A minibinder against a Halieaceae short-chain dehydrogenase

One isoleucine stood out in this site: it lay on a target β-strand, and the starting binder reached it from both a strand and a helix. The target was a short-chain dehydrogenase from a Halieaceae bacterium, and the binder had 63 residues. However plausible they look, all the structures and binding effects described here were computed, not measured.

Target sequence: MTDEAVWDSTMAQIRNEHGRLDALINNAGIAILKTLPELSLADYNRQMLVNMTSVFLGTQKAVALMRETGVKGSIINMSSVAALVGVPACSAYAAAKGGVIGFTKTIAAETAAEGIRCNTIHPGLIDTNMQRQSSVDNPEEYVKLNAAVPMGYMGPPHTIADAALFLVSDLSTYMTGAQMVIDGGLINQ

Starting binder: MEDDDDDVIGSALFIKKEDGRFKVLDLLYNEDFDKIFKSTDDIDEEGLLELLTEFFDEYLPSI

A model of the two together, with the target as the first chain:
């Protein structure tokens, strides 16, 4: 979400109807995955703008509302393992998802004294609906992707939901500025 | 075609209630889609987990 007016309207509605916001998950973004010679400047700029601007706008507006209402909220910025290790065809994607790390740590430092937390989640290979649909067309690739994960399978989406719930919950009140890697051991090889 | 099926990814906003339940607000999506999850009445942690699982199943990039 890159439209500031939509964020302002949403925050006004939350303020008026509920008087508080406890958590935000910034998952908005796009993935344009091309090798360096194939990636156009337009694809690069669009990916940087959408993947960083949505995180910036959502975080800025959520922090403002949490401060205004005295809520010790939790902000979760979705990154990727592609921000942590080199993955072919991920240059602009990794630049944006890597930028989310630095942004999150800075916001965490600015908000820590107020009890507002800001953390990243770094998914590995996740067995999403799109991935399962792709497996119908290319079952050999699906098997190969599962085999690439040390645990032996791509992560079910609930494993990311579990991590997000933990970061929203009171079980993680001492975590801010942290990177939570959920990847079945993929990048620790 | 592998690249742009993930052009639009929503955000989840929610309120923690004193009784341990949650209200989920507006999972925003870009101008090409309506909101996917609307404001709920209070749901428990299991319901929240189910909702977040569906959210990530549909809107998380595979990498």
């Amino acid at each position: 979400m890159t439209d500031e007016a939509v964020w302002d309207s949403t925050m006004a509605q939350i303020r008026n109807e509920h008087g508080r916001l406890d958590a935000l998950i910034n998952n908005a973004g796009i993935a344009i995955l091309k090798t360096l010679p194939e990636l156009s400047l337009a694809d690069y700029n669009r990916q940087m703008l959408v993947n960083m601007t949505s995180v910036f706008l959502g975080t800025q507006k959520a922090v403002a509302l949490m401060r205004e209402t005295g809520v010790k909220g939790s902000i979760i910025n979705m990154s990727s393992v592609a921000a942590l290790v080199g993955v072919p065809a991920c240059s602009a994607y990794a630049a944006a998802k890597g930028g989310v790390i630095g942004f999150t740590k800075t916001i965490a430092a600015e908000t820590a004294a107020e009890g507002i937390r800001c953390n990243t989640i770094h998914p590995g290979l996740i067995d999403t609906n799109m991935q399962r649909q792709s497996s119908v067309d290319n079952p050999e690739e699906y098997v190969k992707l599962n085999a690439a994960v040390p645990m032996g399978y791509m992560g079910p989406p609930h494993t990311i939901a579990d991590a997000a719930l933990f970061l929203v919950s009171d079980l993680s009140t001492y975590m801010t500025g942290a990177q939570m890697v959920i990847d079945g051991g993929l990048i620790n090889q | 075609m592998e690249d742009d099926d993930d052009d639009v990814i929503g955000s989840a906003l929610f309120i923690k209630k004193e009784d341990g339940r949650f209200k989920v607000l507006d999972l925003l999506y870009n101008e090409d889609f309506d909101k996917i999850f609307k404001s709920t009445d209070d749901i428990d942690e299991e319901g929240l987990l189910e909702l977040l699982t569906e959210f990530f199943d549909e809107y998380l990039p595979s990498i």

That isoleucine was I25. The binder's first strand paired with the target backbone from D22 to A28, its helix lay across target residues P157 to L165, and its tail followed the loop around target I126. Each candidate was compared with the reference, the best design up to that point.

1. L to V at position 13 left predicted affinity essentially unchanged. On the binder's first strand, leucine had touched target I14, L21 and L24. The shorter valine kept I14 and L21, so reaching L24 seemed dispensable. The starting design remained the reference.

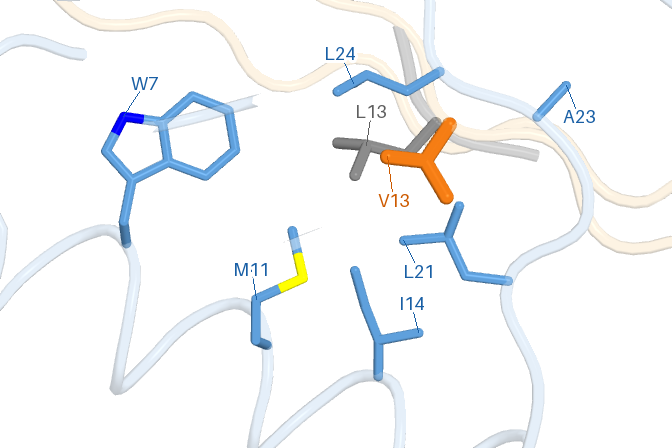
L to V at binder position 13 near target I14, L21 and L24, with the old side chain gray, the new one orange and target residues blue. In every panel, a dashed line is a polar contact in that particular model; the text follows the consensus of the predictions, so the two can differ.

2. S to T at position 11, with Y to F at position 29, scored level with the reference. Threonine's extra methyl group allowed contact with target W7, which serine had only grazed. On the second strand, phenylalanine lost tyrosine's faint contact with target M1. A backbone hydrogen bond from binder G10 to target A28 also disappeared. Neither substitution was kept.

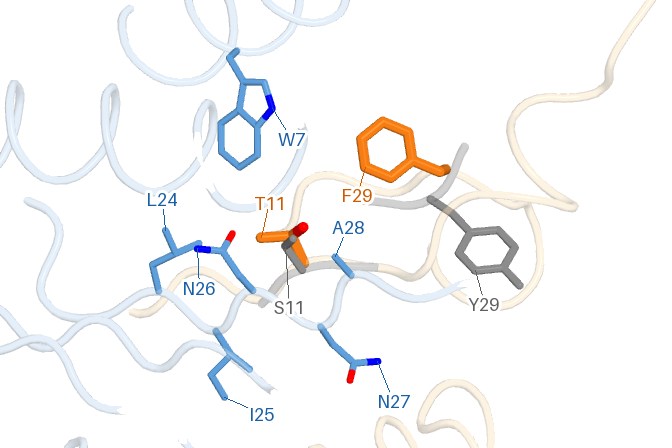
S to T at position 11 and Y to F at position 29, with target W7 and L24 to A28.

3. G to T at position 10 increased predicted affinity. Glycine had offered target A28 only a backbone hydrogen bond, whereas threonine set a side chain against A28 and S54. The strand also slipped by one residue: binder S11 now paired with target N27, L13 replaced A12 opposite target I25, and binder F14 turned toward target W7, I14 and L24. Threonine favors extended backbones and may have steadied the strand. This candidate became the reference.

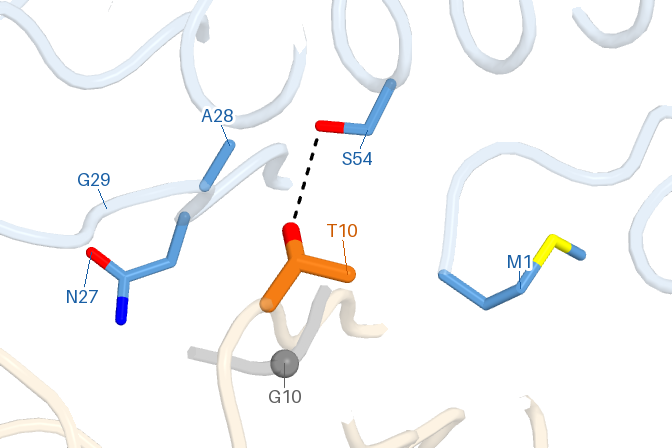
G to T at position 10 near target N27, A28 and S54, with the old binder laid onto the new pose.

4. With L to N at position 13 and F to Y at position 14, computed binding went down. Asparagine kept the pairing with target I25, and tyrosine stayed among target W7, I14, L21 and L24, exchanging target T10 for M11. Both brought polar groups to a largely hydrophobic surface, a plausible cost, though their effects could not be separated. Both were dropped.

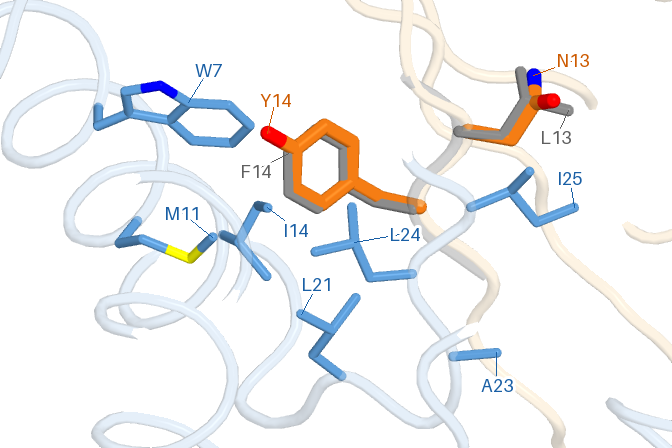
L to N at position 13 and F to Y at position 14, with target W7, M11, I14, L24 and I25.

5. S to N at position 11 and F to Y at position 55 together scored below the reference and were discarded. Asparagine retained hydrogen bonding to target N27 and added backbone pairing with A28. In the helix, tyrosine met N27 as phenylalanine had. These contacts did not explain the decline, although binder I9, K16 and L25 lost contacts elsewhere.

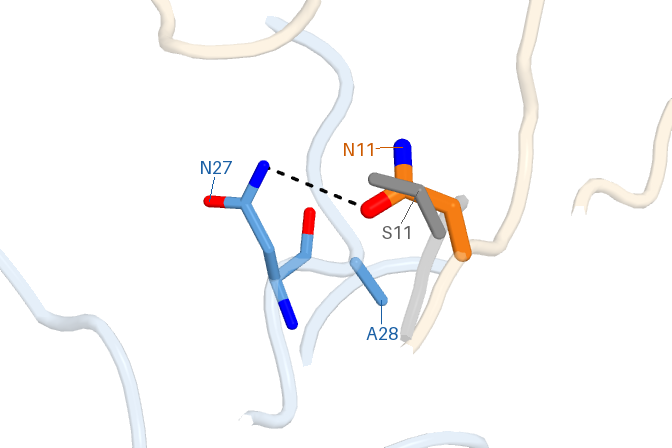
S to N at position 11, beside target N27 and A28.

6. F to I at position 14, with D to M at position 57, made little difference to predicted affinity. Isoleucine left the patch around target W7, paired with D22 and A23, and touched V168, recalling the starting strand register. In the helix, methionine gave up aspartate's salt bridge to target R132 but lay against T128, N129, R132 and P157. A gain and a loss may have cancelled. The reference stood.

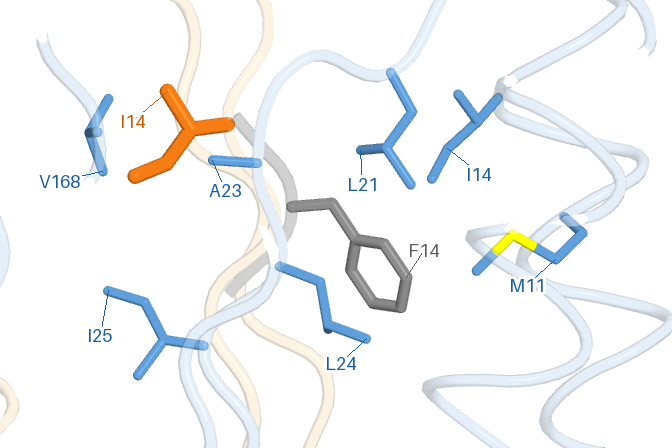
F to I at position 14, with target I14, L21, A23, L24 and V168.

7. Predicted affinity decreased with N to M at position 30 and L to Y at position 49. Methionine reached target D3 and V6 from a second-strand position that had lacked stable contact. Tyrosine kept leucine's helix partners, target A161, D162 and L165, and added a hydrogen bond to H158. Binder K16, however, lost its hold on target H18. The added contacts brought no net benefit, and neither substitution was retained.

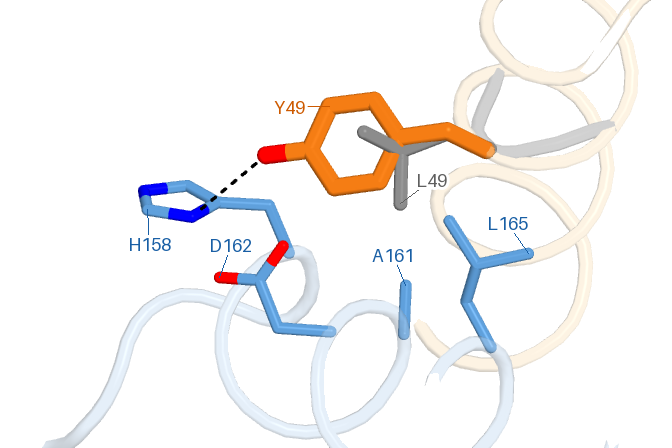
L to Y at position 49, against target H158, A161, D162 and L165.

8. L to I at both positions 52 and 60 sent computed binding down. Helix residue 52 kept target A161 but traded L165 for I25, while tail residue 60 kept target P123 and I160 but lost I126. Isoleucine branches closer to the backbone, so shape may have mattered here beyond hydrophobicity. Both leucines stayed.

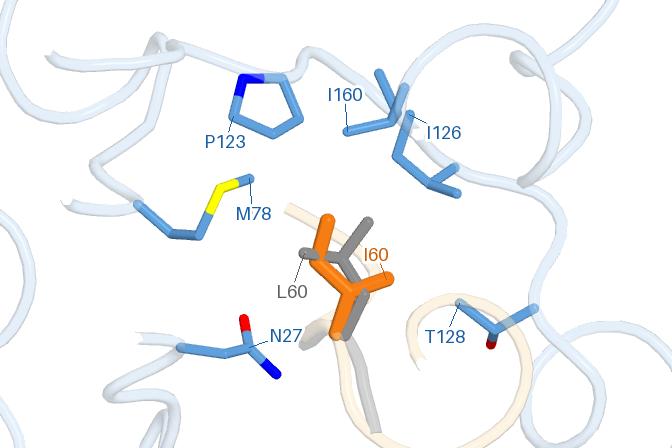
L to I at position 60, near target P123, I126 and I160.

9. Y to W at position 29 scored below the reference. In the reference pose, tyrosine rested against target M1 and W7, hydrogen bonding to W7 and the M1 backbone. Tryptophan made no lasting contact, perhaps because its larger ring could not reproduce that geometry. Tyrosine was retained.

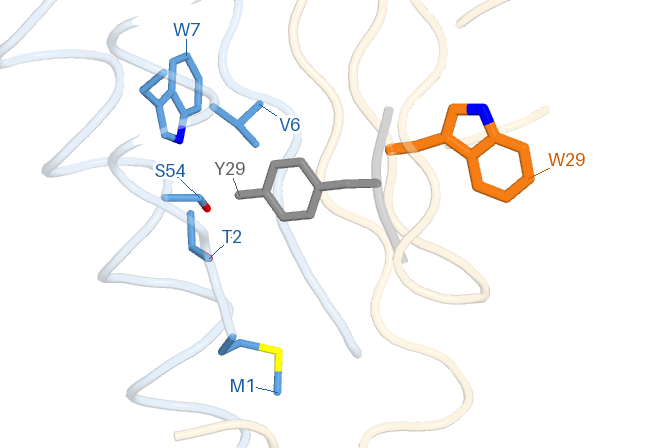
Y to W at position 29, with target M1, V6 and W7.

10. I to L at position 15, combined with D to Q at position 57, decreased predicted affinity. Leucine preserved the strand's contacts with target D22, A23 and V168. Neutral glutamine still hydrogen bonded to target N129 but forfeited the R132 salt bridge. Since candidate 6 had lost that bridge without a net penalty, this alone was an uncertain explanation. The pair was set aside.

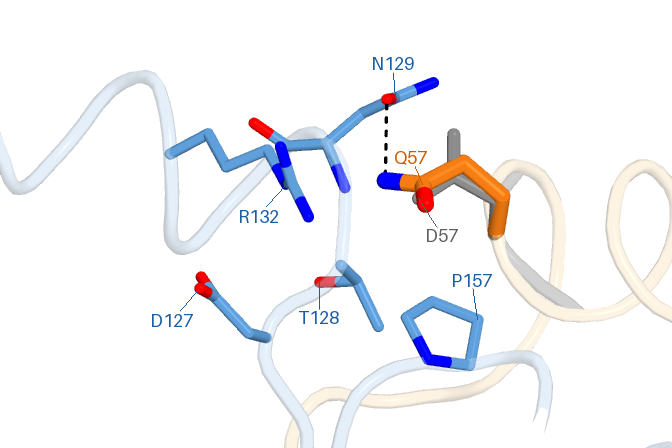
D to Q at position 57, near target T128, N129, R132 and P157.

11. Computed binding went down with Y to K at position 29. Lysine held neither target M1 nor W7, and the binder shifted on the target. Together with candidate 9, this suggested that tyrosine's ring and hydroxyl suited the spot. Phenylalanine had been tolerated in candidate 2, but before these hydrogen bonds existed. The reference was unchanged.

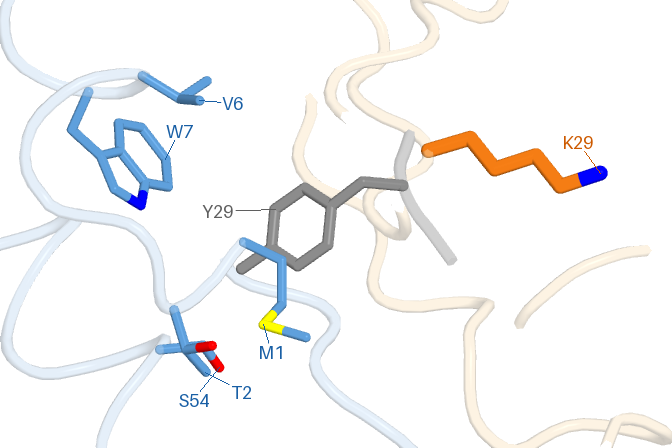
Y to K at position 29, with target M1, V6 and W7.

12. L to M at position 13, with F to I at position 14, increased predicted affinity. The strand returned to its starting register. Methionine turned from target I25 toward L21 and L24, while isoleucine left the W7 patch to pair with D22 and A23 and touch V168. Binder T10 now hydrogen bonded to target N27 and A28. Flexible methionine and strand-favoring isoleucine plausibly suited opposite faces of the sheet, but neither was tested alone. This candidate became the reference.

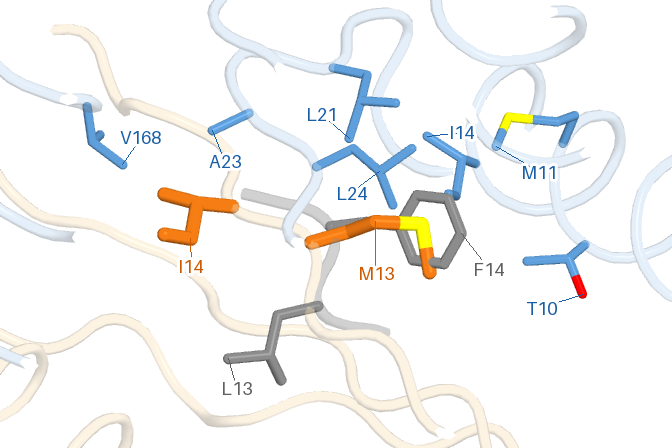
L to M at position 13 and F to I at position 14, with target L21, A23, L24 and V168.

13. I to E at position 9 scored below the new reference. At the start of the first strand, isoleucine had leaned on target V50 and S54. Glutamate kept V50 and hydrogen bonded to the target M1 backbone, but lost S54. A charge beside valine was probably a poor exchange for hydrophobic contact, and isoleucine stayed.

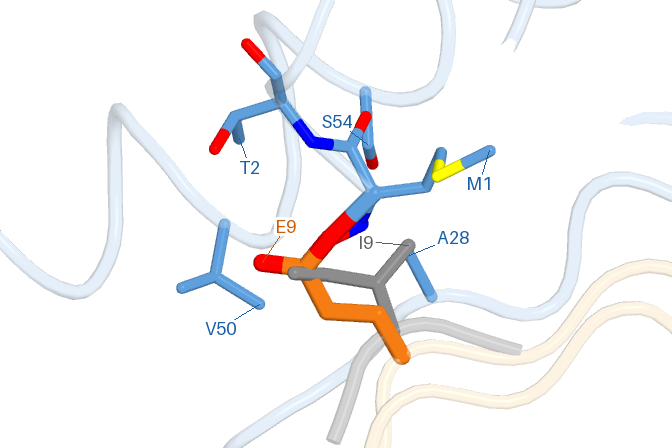
I to E at position 9, near target M1, V50 and S54.

14. E to K at position 31 left computed binding about where it was. Reversing this loop residue's charge removed its salt bridge with target R46, but binder D4 took over that partner, which may have compensated. The substitution was not adopted.

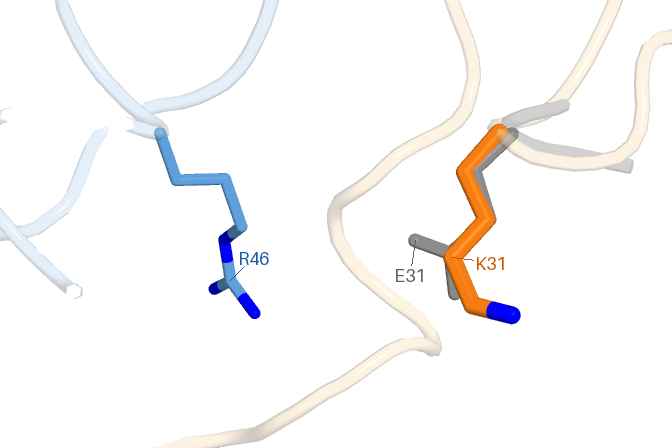
E to K at position 31, with target R46.

15. M to F at position 1, with I to K at position 9, decreased predicted affinity. Binder residue 1 had no persistent contact in either form. Lysine left target V50 and S54 and only brushed G29; the pose moved, and binder T10 lost its hydrogen bonds to target N27 and A28. This echoed candidate 13, though the substitution at position 1 could have contributed. Neither was kept.

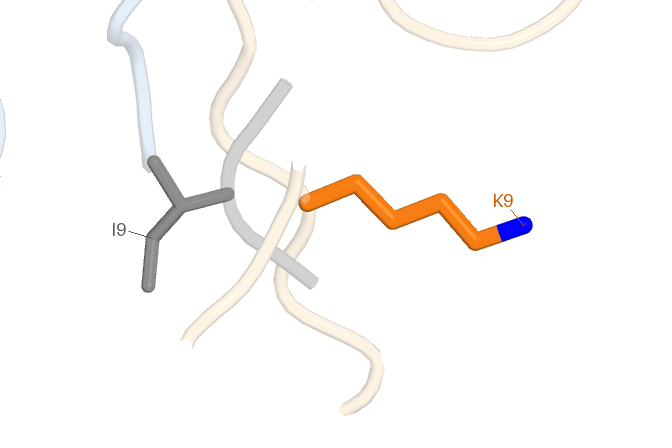
I to K at position 9, with the old binder laid onto the new pose and no target residue close enough to draw.

16. V to T at position 8 scored on a par with the reference. In the loop before the first strand, valine had made no consistent contact, and the similarly shaped threonine merely skimmed target A28. Valine was retained.

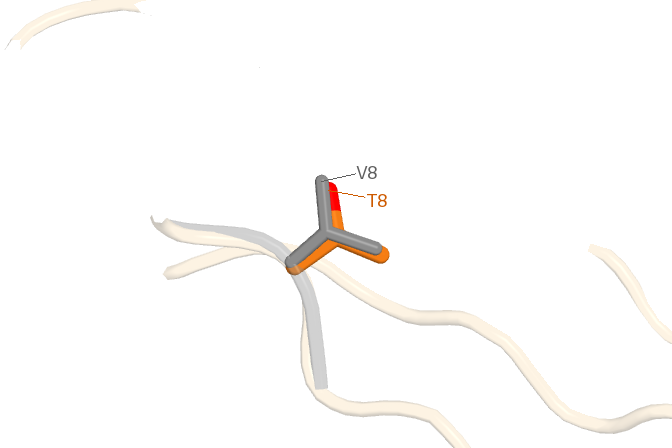
V to T at position 8, with no target residue close enough to draw.

The best design was candidate 12, carrying G to T at position 10, L to M at position 13 and F to I at position 14. It scored far above the starting design, with a confidently predicted interface.

Final binder: MEDDDDDVITSAMIIKKEDGRFKVLDLLYNEDFDKIFKSTDDIDEEGLLELLTEFFDEYLPSI

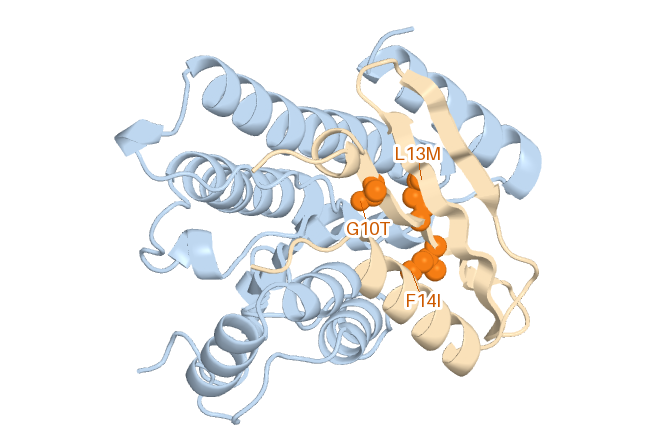
The final complex, with the target pale blue, the binder pale orange and side chains that differ from the start as orange spheres.

The predictions favored a binder strand paired along target D22 to A28, with threonine at position 10, hydrophobic isoleucine at 9 against target V50 and S54, and methionine and isoleucine together at 13 and 14. They also favored tyrosine at 29 beside target W7. In the helix and tail, binder L49, L52, F56 and L60 covered the hydrophobic surface around target I25, I160, A161 and L165, while binder D57 met target R132; F56 was never varied, and the others only in paired substitutions. The predictions argued against charge at position 9, tryptophan or lysine at 29, added polarity at 13 and 14 together, and isoleucine at both 52 and 60. Positions 8 and 31 appeared more forgiving.